# Fitting a minibinder to a flavin reductase-like protein

This site poses a problem of mixed chemistry: aromatic rings that favor burial lie among charged side chains and loop backbones that need water or a polar partner. The target is a flavin reductase-like domain-containing protein from Eubacteriales, and the binder is a helical minibinder of 79 residues. Every structure and binding outcome here comes from computation, not experiment.

Target sequence: MSTISKCMNSLSQGVYVIGSKKDETYNLMTAAWVTQVSANPNQLAVAIGASHLTAGLVREQEKFSLSVLAEGQEQAARICGTQSGRNVDKSKLVSCEVNKKGMPVVNGSAAWLDCEVSRCIDLGDHVLVIAEVVDGEVFSDKVLLYDAETYFPG

Starting binder sequence: SAAFDALNRAYRRATTDDQREGVERGIRLLERIMAEAGGMSPAELRERIKELLQDFVLYMNFPYSFEGEDEFLELIDSL

Substitutions are always in the binder. Each trial is compared with the baseline, the best design so far.

## Helices 2 and 3 against the target

Trial 1. What does Arg25Leu/Gln54Thr do to the starting design?

Result: The variant is predicted to bind worse. In the baseline, binder Arg25 forms a salt bridge with target Glu149 and a hydrogen bond to the target's Phe152 backbone, while binder Gln54 rests against target Arg78 and Thr82. Leucine cannot supply arginine's polar bonds, a plausible cost, but the variant has no reliable pose to inspect.

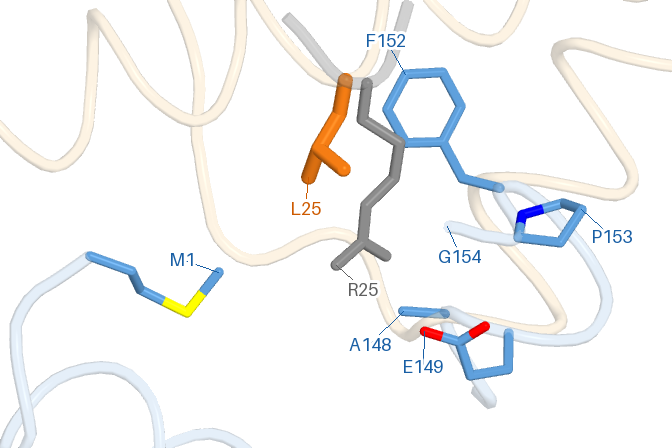
Arg25Leu, overlaid on the earlier pose near target Glu149 and Phe152, with the old side chain gray, the new one orange and target residues blue. These views use one predicted model apiece and draw its polar contacts as dashes; the discussion ignores those that don't recur across predictions.

Trial 2. How does Gly26Val/Pro63Ile fare?

Result: Predicted binding is about the same, so the baseline stays. Binder Val26 reaches target Phe152. Binder residue 63 leaves target Trp33, Gly49 and His126 for Asn9, and binder Arg25 loses part of its hold on the target's tail. Gains and losses may cancel.

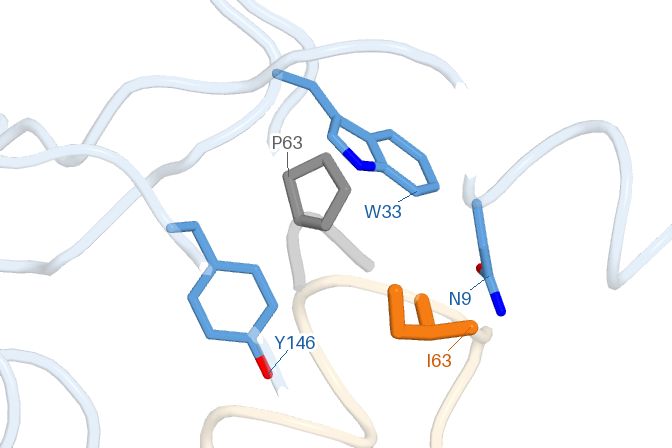
Pro63Ile near target Asn9, Trp33 and Tyr146, with the old binder overlaid on the new pose.

Trial 3. What follows from Phe56Leu/Tyr64Leu?

Result: This design is predicted to bind worse. The original rings of binder Phe56 and Tyr64 meet target Phe152 and His126, respectively. Leucines may cover those surfaces less well, though the variant cannot be placed with confidence.

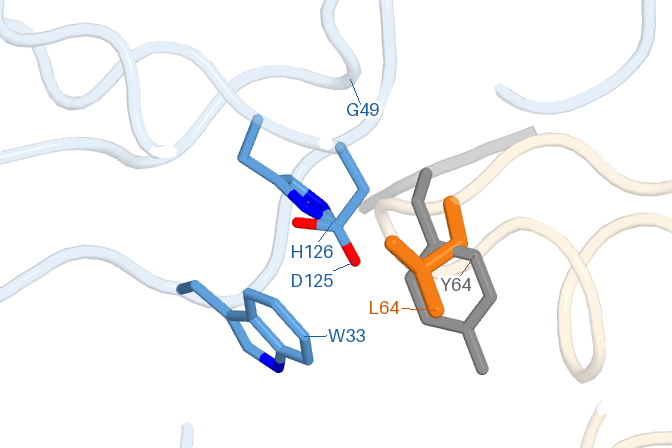
Tyr64Leu beside target Trp33, Asp125 and His126.

Trial 4. What is the effect of Glu36Lys/Pro63Lys?

Result: The variant is predicted to bind far better and becomes the baseline. Binder Lys63 gives up proline's contacts to lie against target Asn9 and hydrogen-bond with it. Binder Asp18 also gains target Ser2, and binder Leu58 gains target Thr30. Lysine's long chain and polar tip plausibly suit the asparagine. Binder residue 36 has no lasting contact before or after, but its contribution cannot be excluded.

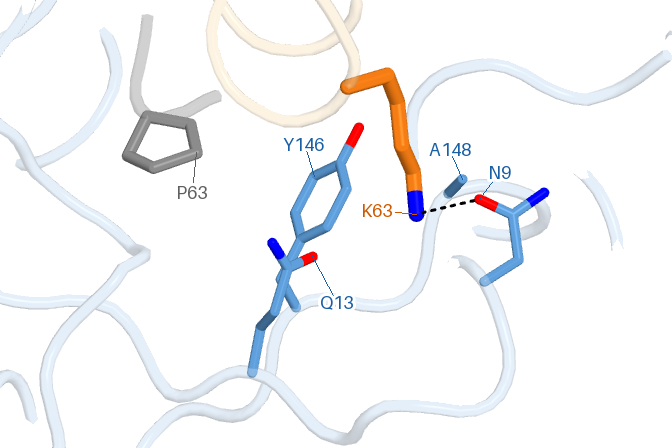
Pro63Lys near target Asn9, Gln13 and Tyr146, with the old binder overlaid on the new pose.

## Around the rim

Trial 5. How does the new baseline respond to Asp18Glu/Leu29Asp?

Result: The altered design is predicted to bind far worse. Binder residue 18 loses target Met1, Ser2 and Ser5, and binder residue 29 loses target Phe152 and Pro153. The binder's Arg25 salt bridge also disappears, and its Leu52 and Phe56 leave target Phe152. A carboxylate may disrupt this nonpolar cluster, although the lost hydrogen bonds to the serines could also matter.

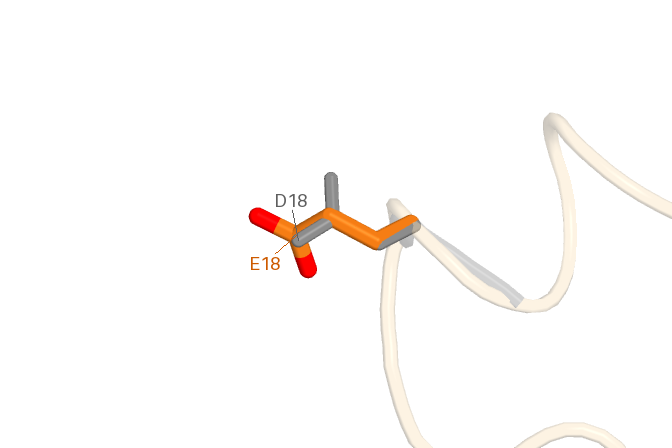
Asp18Glu, with the old binder overlaid on the new pose and no target residue near enough to draw.

Trial 6. Does Asn61Ser/Asp70Glu change the prediction?

Result: Predicted binding is essentially unchanged, and neither substitution is kept. Binder residue 61 only grazes target Trp33 in either form, and binder Glu70 just brushes target Ser84. Such marginal contacts fit a neutral outcome.

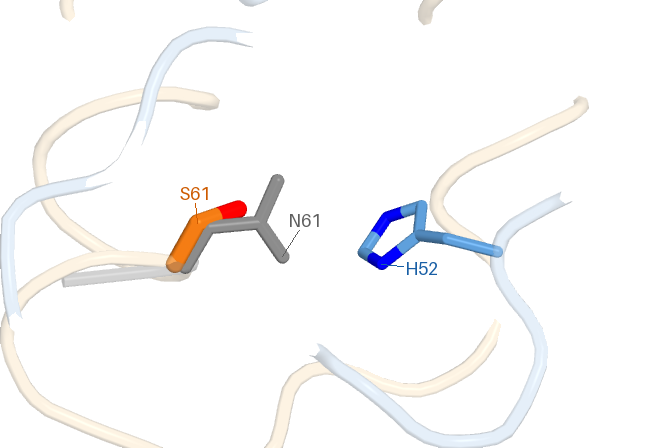
Asn61Ser beside target His52.

Trial 7. What happens with Leu29Ser/Glu51Gln?

Result: The variant is predicted to bind about as well as the baseline, which stays. Binder Ser29 nearly loses target Phe152 and Pro153, while binder Gln51 still lies against target Arg78 without the salt bridge. A new hydrogen bond from binder Arg32 to the target's Pro153 backbone may compensate.

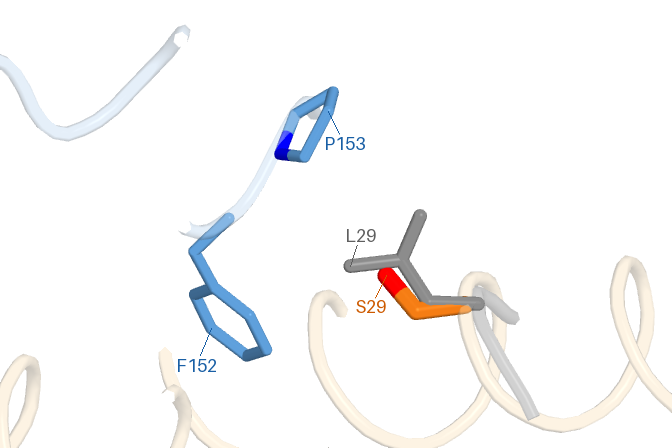
Leu29Ser beside target Phe152 and Pro153.

Trial 8. What about Glu51Gln/Lys63Gln?

Result: This pair is predicted to bind worse. The salt bridge from binder residue 51 goes again. Binder Gln63 keeps a hydrogen bond to target Asn9 but no longer nestles against it, and binder Phe62 loses a backbone hydrogen bond with target Gln13. Since Glu51Gln is tolerated in trial 7, Lys63Gln is the likelier cause, though it is not tested alone.

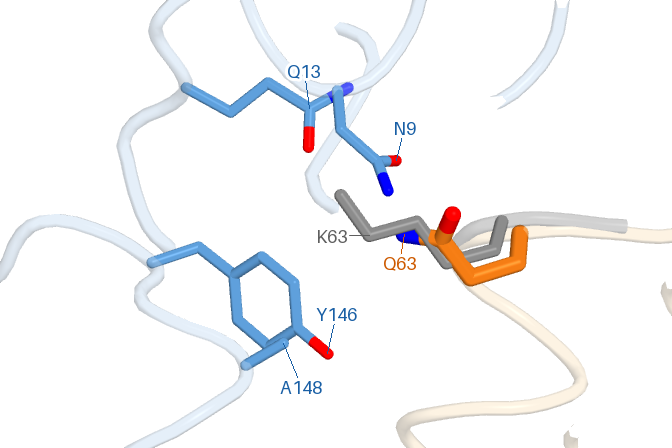
Lys63Gln near target Asn9, Gln13 and Tyr146.

## The face of helix 3 and the target's tail

Trial 9. Where does Leu58Phe/Asp77Asn lead?

Result: The design is predicted to bind far worse, and it yields no dependable pose. In the baseline, binder Leu58 fits among target Thr30, Arg78 and Gly81, whereas binder Asp77 only skims target Thr82 and Ser84. A rigid ring may be too bulky for leucine's space.

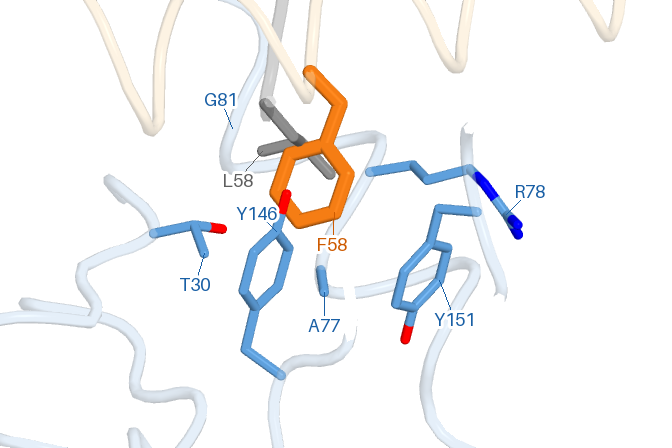
Leu58Phe among target Thr30, Arg78, Gly81 and Tyr151.

Trial 10. How does Tyr59Phe/Ile76His compare?

Result: It is predicted to bind far worse. Binder residue 59 retains target Ala148 and Phe152, but binder His76 loses isoleucine's contact with target Thr82 and scarcely reaches Gln83. Other losses include binder Leu58 against target Gly81 and binder Phe62's bond with target Gln13. Histidine may suit threonine's methyl group poorly, though the missing tyrosine hydroxyl could also count.

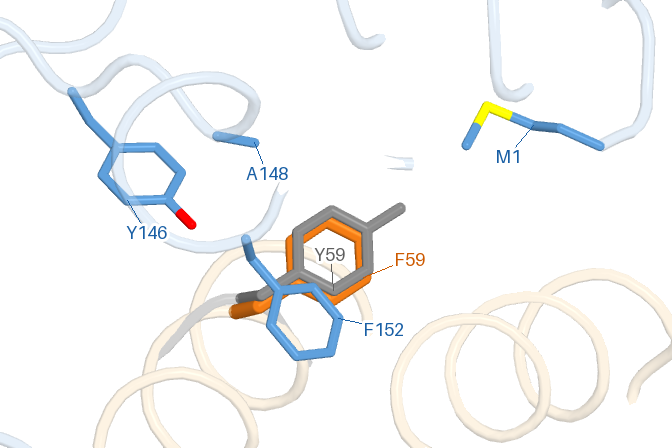
Tyr59Phe near target Tyr146, Ala148 and Phe152.

Trial 11. What comes of Leu29Phe/Leu58Phe?

Result: This variant is predicted to bind far worse. Both leucines make close nonpolar contacts in the baseline, and no trustworthy pose shows where the rings would go. Leu58Phe is shared with trial 9, strengthening the suspicion of crowding near target Gly81 without clearing Leu29Phe.

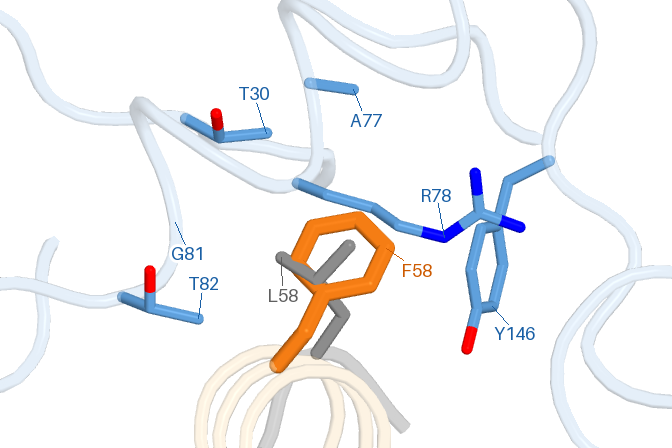
Leu58Phe among target Thr30, Ala77, Gly81 and Thr82.

Trial 12. What does Gln54Ala/Phe62Val do?

Result: With these substitutions, the design is predicted to bind far worse. Binder Phe62 ordinarily spans target Thr30, Ala31, Ala32 and Tyr146, and binder Gln54 covers target Arg78 and Thr82. Shortening both probably leaves surface uncovered, but the new pose is too uncertain to confirm this.

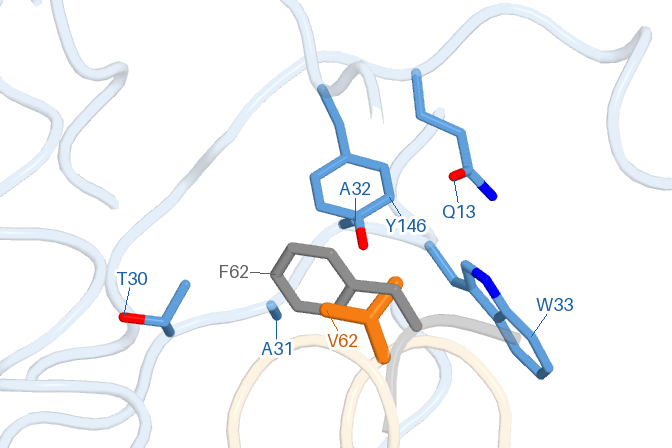
Phe62Val near target Thr30, Ala31, Ala32 and Tyr146.

Trial 13. How does Glu21His/Arg25Ser affect the design?

Result: The variant is predicted to bind far worse. Binder His21 still touches target Met1 but lacks glutamate's hydrogen bond to its backbone. Binder Ser25 touches only target Phe152, losing the backbone bond there and the salt bridge to target Glu149. Together with trial 1, this suggests that arginine's reach and charge matter.

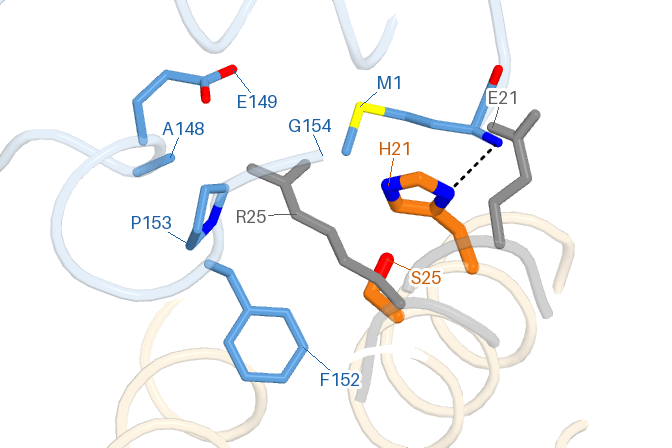
Glu21His/Arg25Ser near target Met1, Glu149 and Phe152.

## Helix 4 and the facing loop

Trial 14. What is the outcome of Gly68Pro/Asp77Ala?

Result: The design is predicted to bind better and becomes the baseline. Neither new residue has a persistent target contact. Elsewhere, binder Leu58, Tyr64 and Ser65 gain target Ala77, Asn9 and Trp33, respectively, while binder Asp18 loses target Met1 and Ser2. The contacts give no clear explanation; proline may stiffen the binder's loop, and alanine may stabilize helix 4.

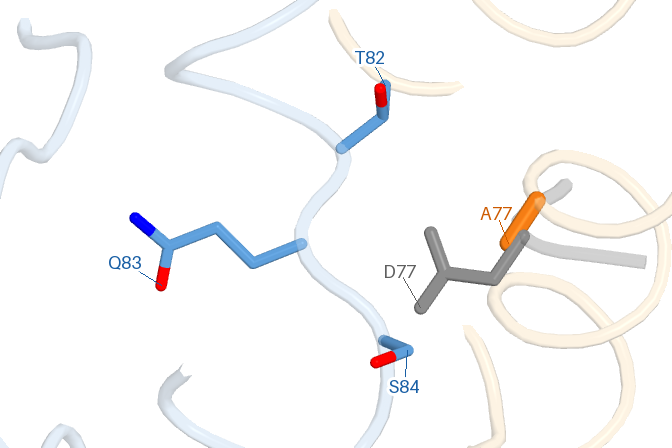
Asp77Ala near target Thr82, Gln83 and Ser84.

Trial 15. How does Glu51Ile/Asp70Glu fare on this baseline?

Result: The pair is predicted to bind better and is carried forward. Binder Ile51 surrenders the salt bridge and hardly meets target Arg78. Binder Glu70, one methylene longer than aspartate, now lies against target Ser84 and hydrogen-bonds to the target's Gly85 backbone. That reach may help, but Asp70Glu brings no evident gain in trial 6, so the accompanying substitutions or the changed baseline probably matter.

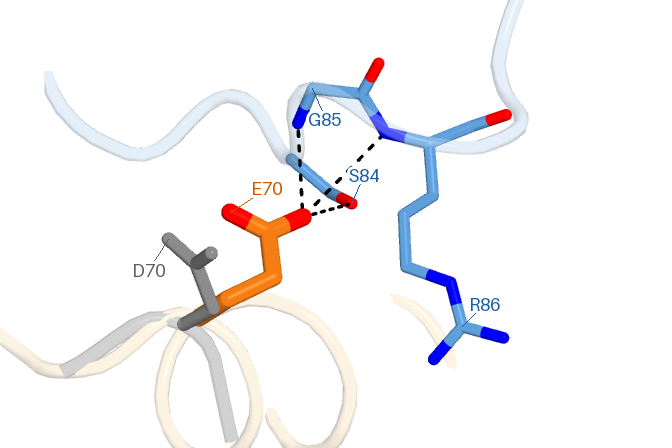
Asp70Glu beside target Ser84, Gly85 and Arg86.

Trial 16. What follows from Phe62Leu/Glu70Asp?

Result: The variant is predicted to bind far worse and is set aside. Binder Leu62 keeps target Ala31, Ala32, Trp33 and Tyr146 but loses Thr30 and the Gln13 bond. Binder Asp70 loses its hold on the facing loop. Either shortened side chain could contribute.

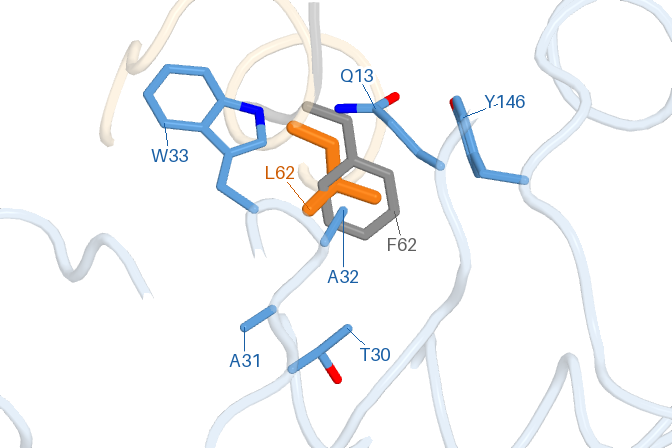
Phe62Leu near target Gln13, Thr30, Ala32 and Tyr146.

## The whole interface

The best design comes from trial 15 and carries Glu36Lys/Glu51Ile/Pro63Lys/Gly68Pro/Asp70Glu/Asp77Ala. It is predicted to bind far better than the start, with a confidently modelled interface.

Final binder sequence: SAAFDALNRAYRRATTDDQREGVERGIRLLERIMAKAGGMSPAELRERIKILLQDFVLYMNFKYSFEPEEEFLELIASL

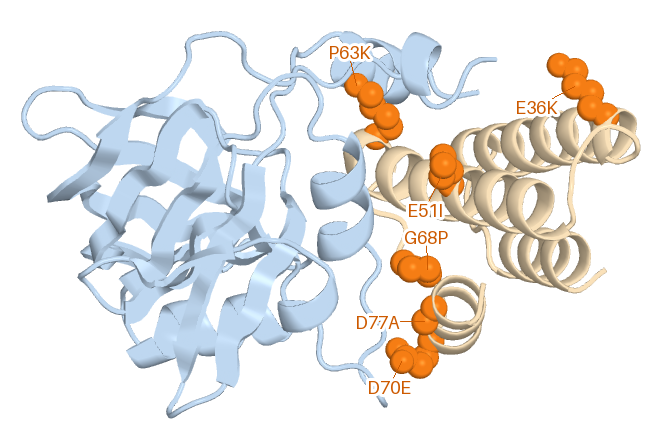
The final complex, with the target pale blue, the binder pale orange and side chains that differ from the start as orange spheres.

Because substitutions come in pairs, preferences at single positions remain inferences. The predictions favor a closely fitted nonpolar center on the binder: leucine at 58 against target Gly81, phenylalanine at 62 across target Thr30 to Ala32, and binder Leu52, Phe56 and Tyr59 around target Phe152. They also favor retaining binder Gln54 and Ile76 against target Thr82.

Around that center, they favor long charged side chains on the binder: arginine at 25 for target Glu149 and the nearby backbone, lysine at 63 for target Asn9 and Gln13, and, alongside the other retained substitutions, glutamate at 70 for the target's Gly85 backbone. A salt bridge from binder position 51 appears dispensable. The binder changes that the predictions discourage are a ring at 58, a smaller side chain at 62, a shorter neutral residue at 25 and, more tentatively, a negative charge at 29.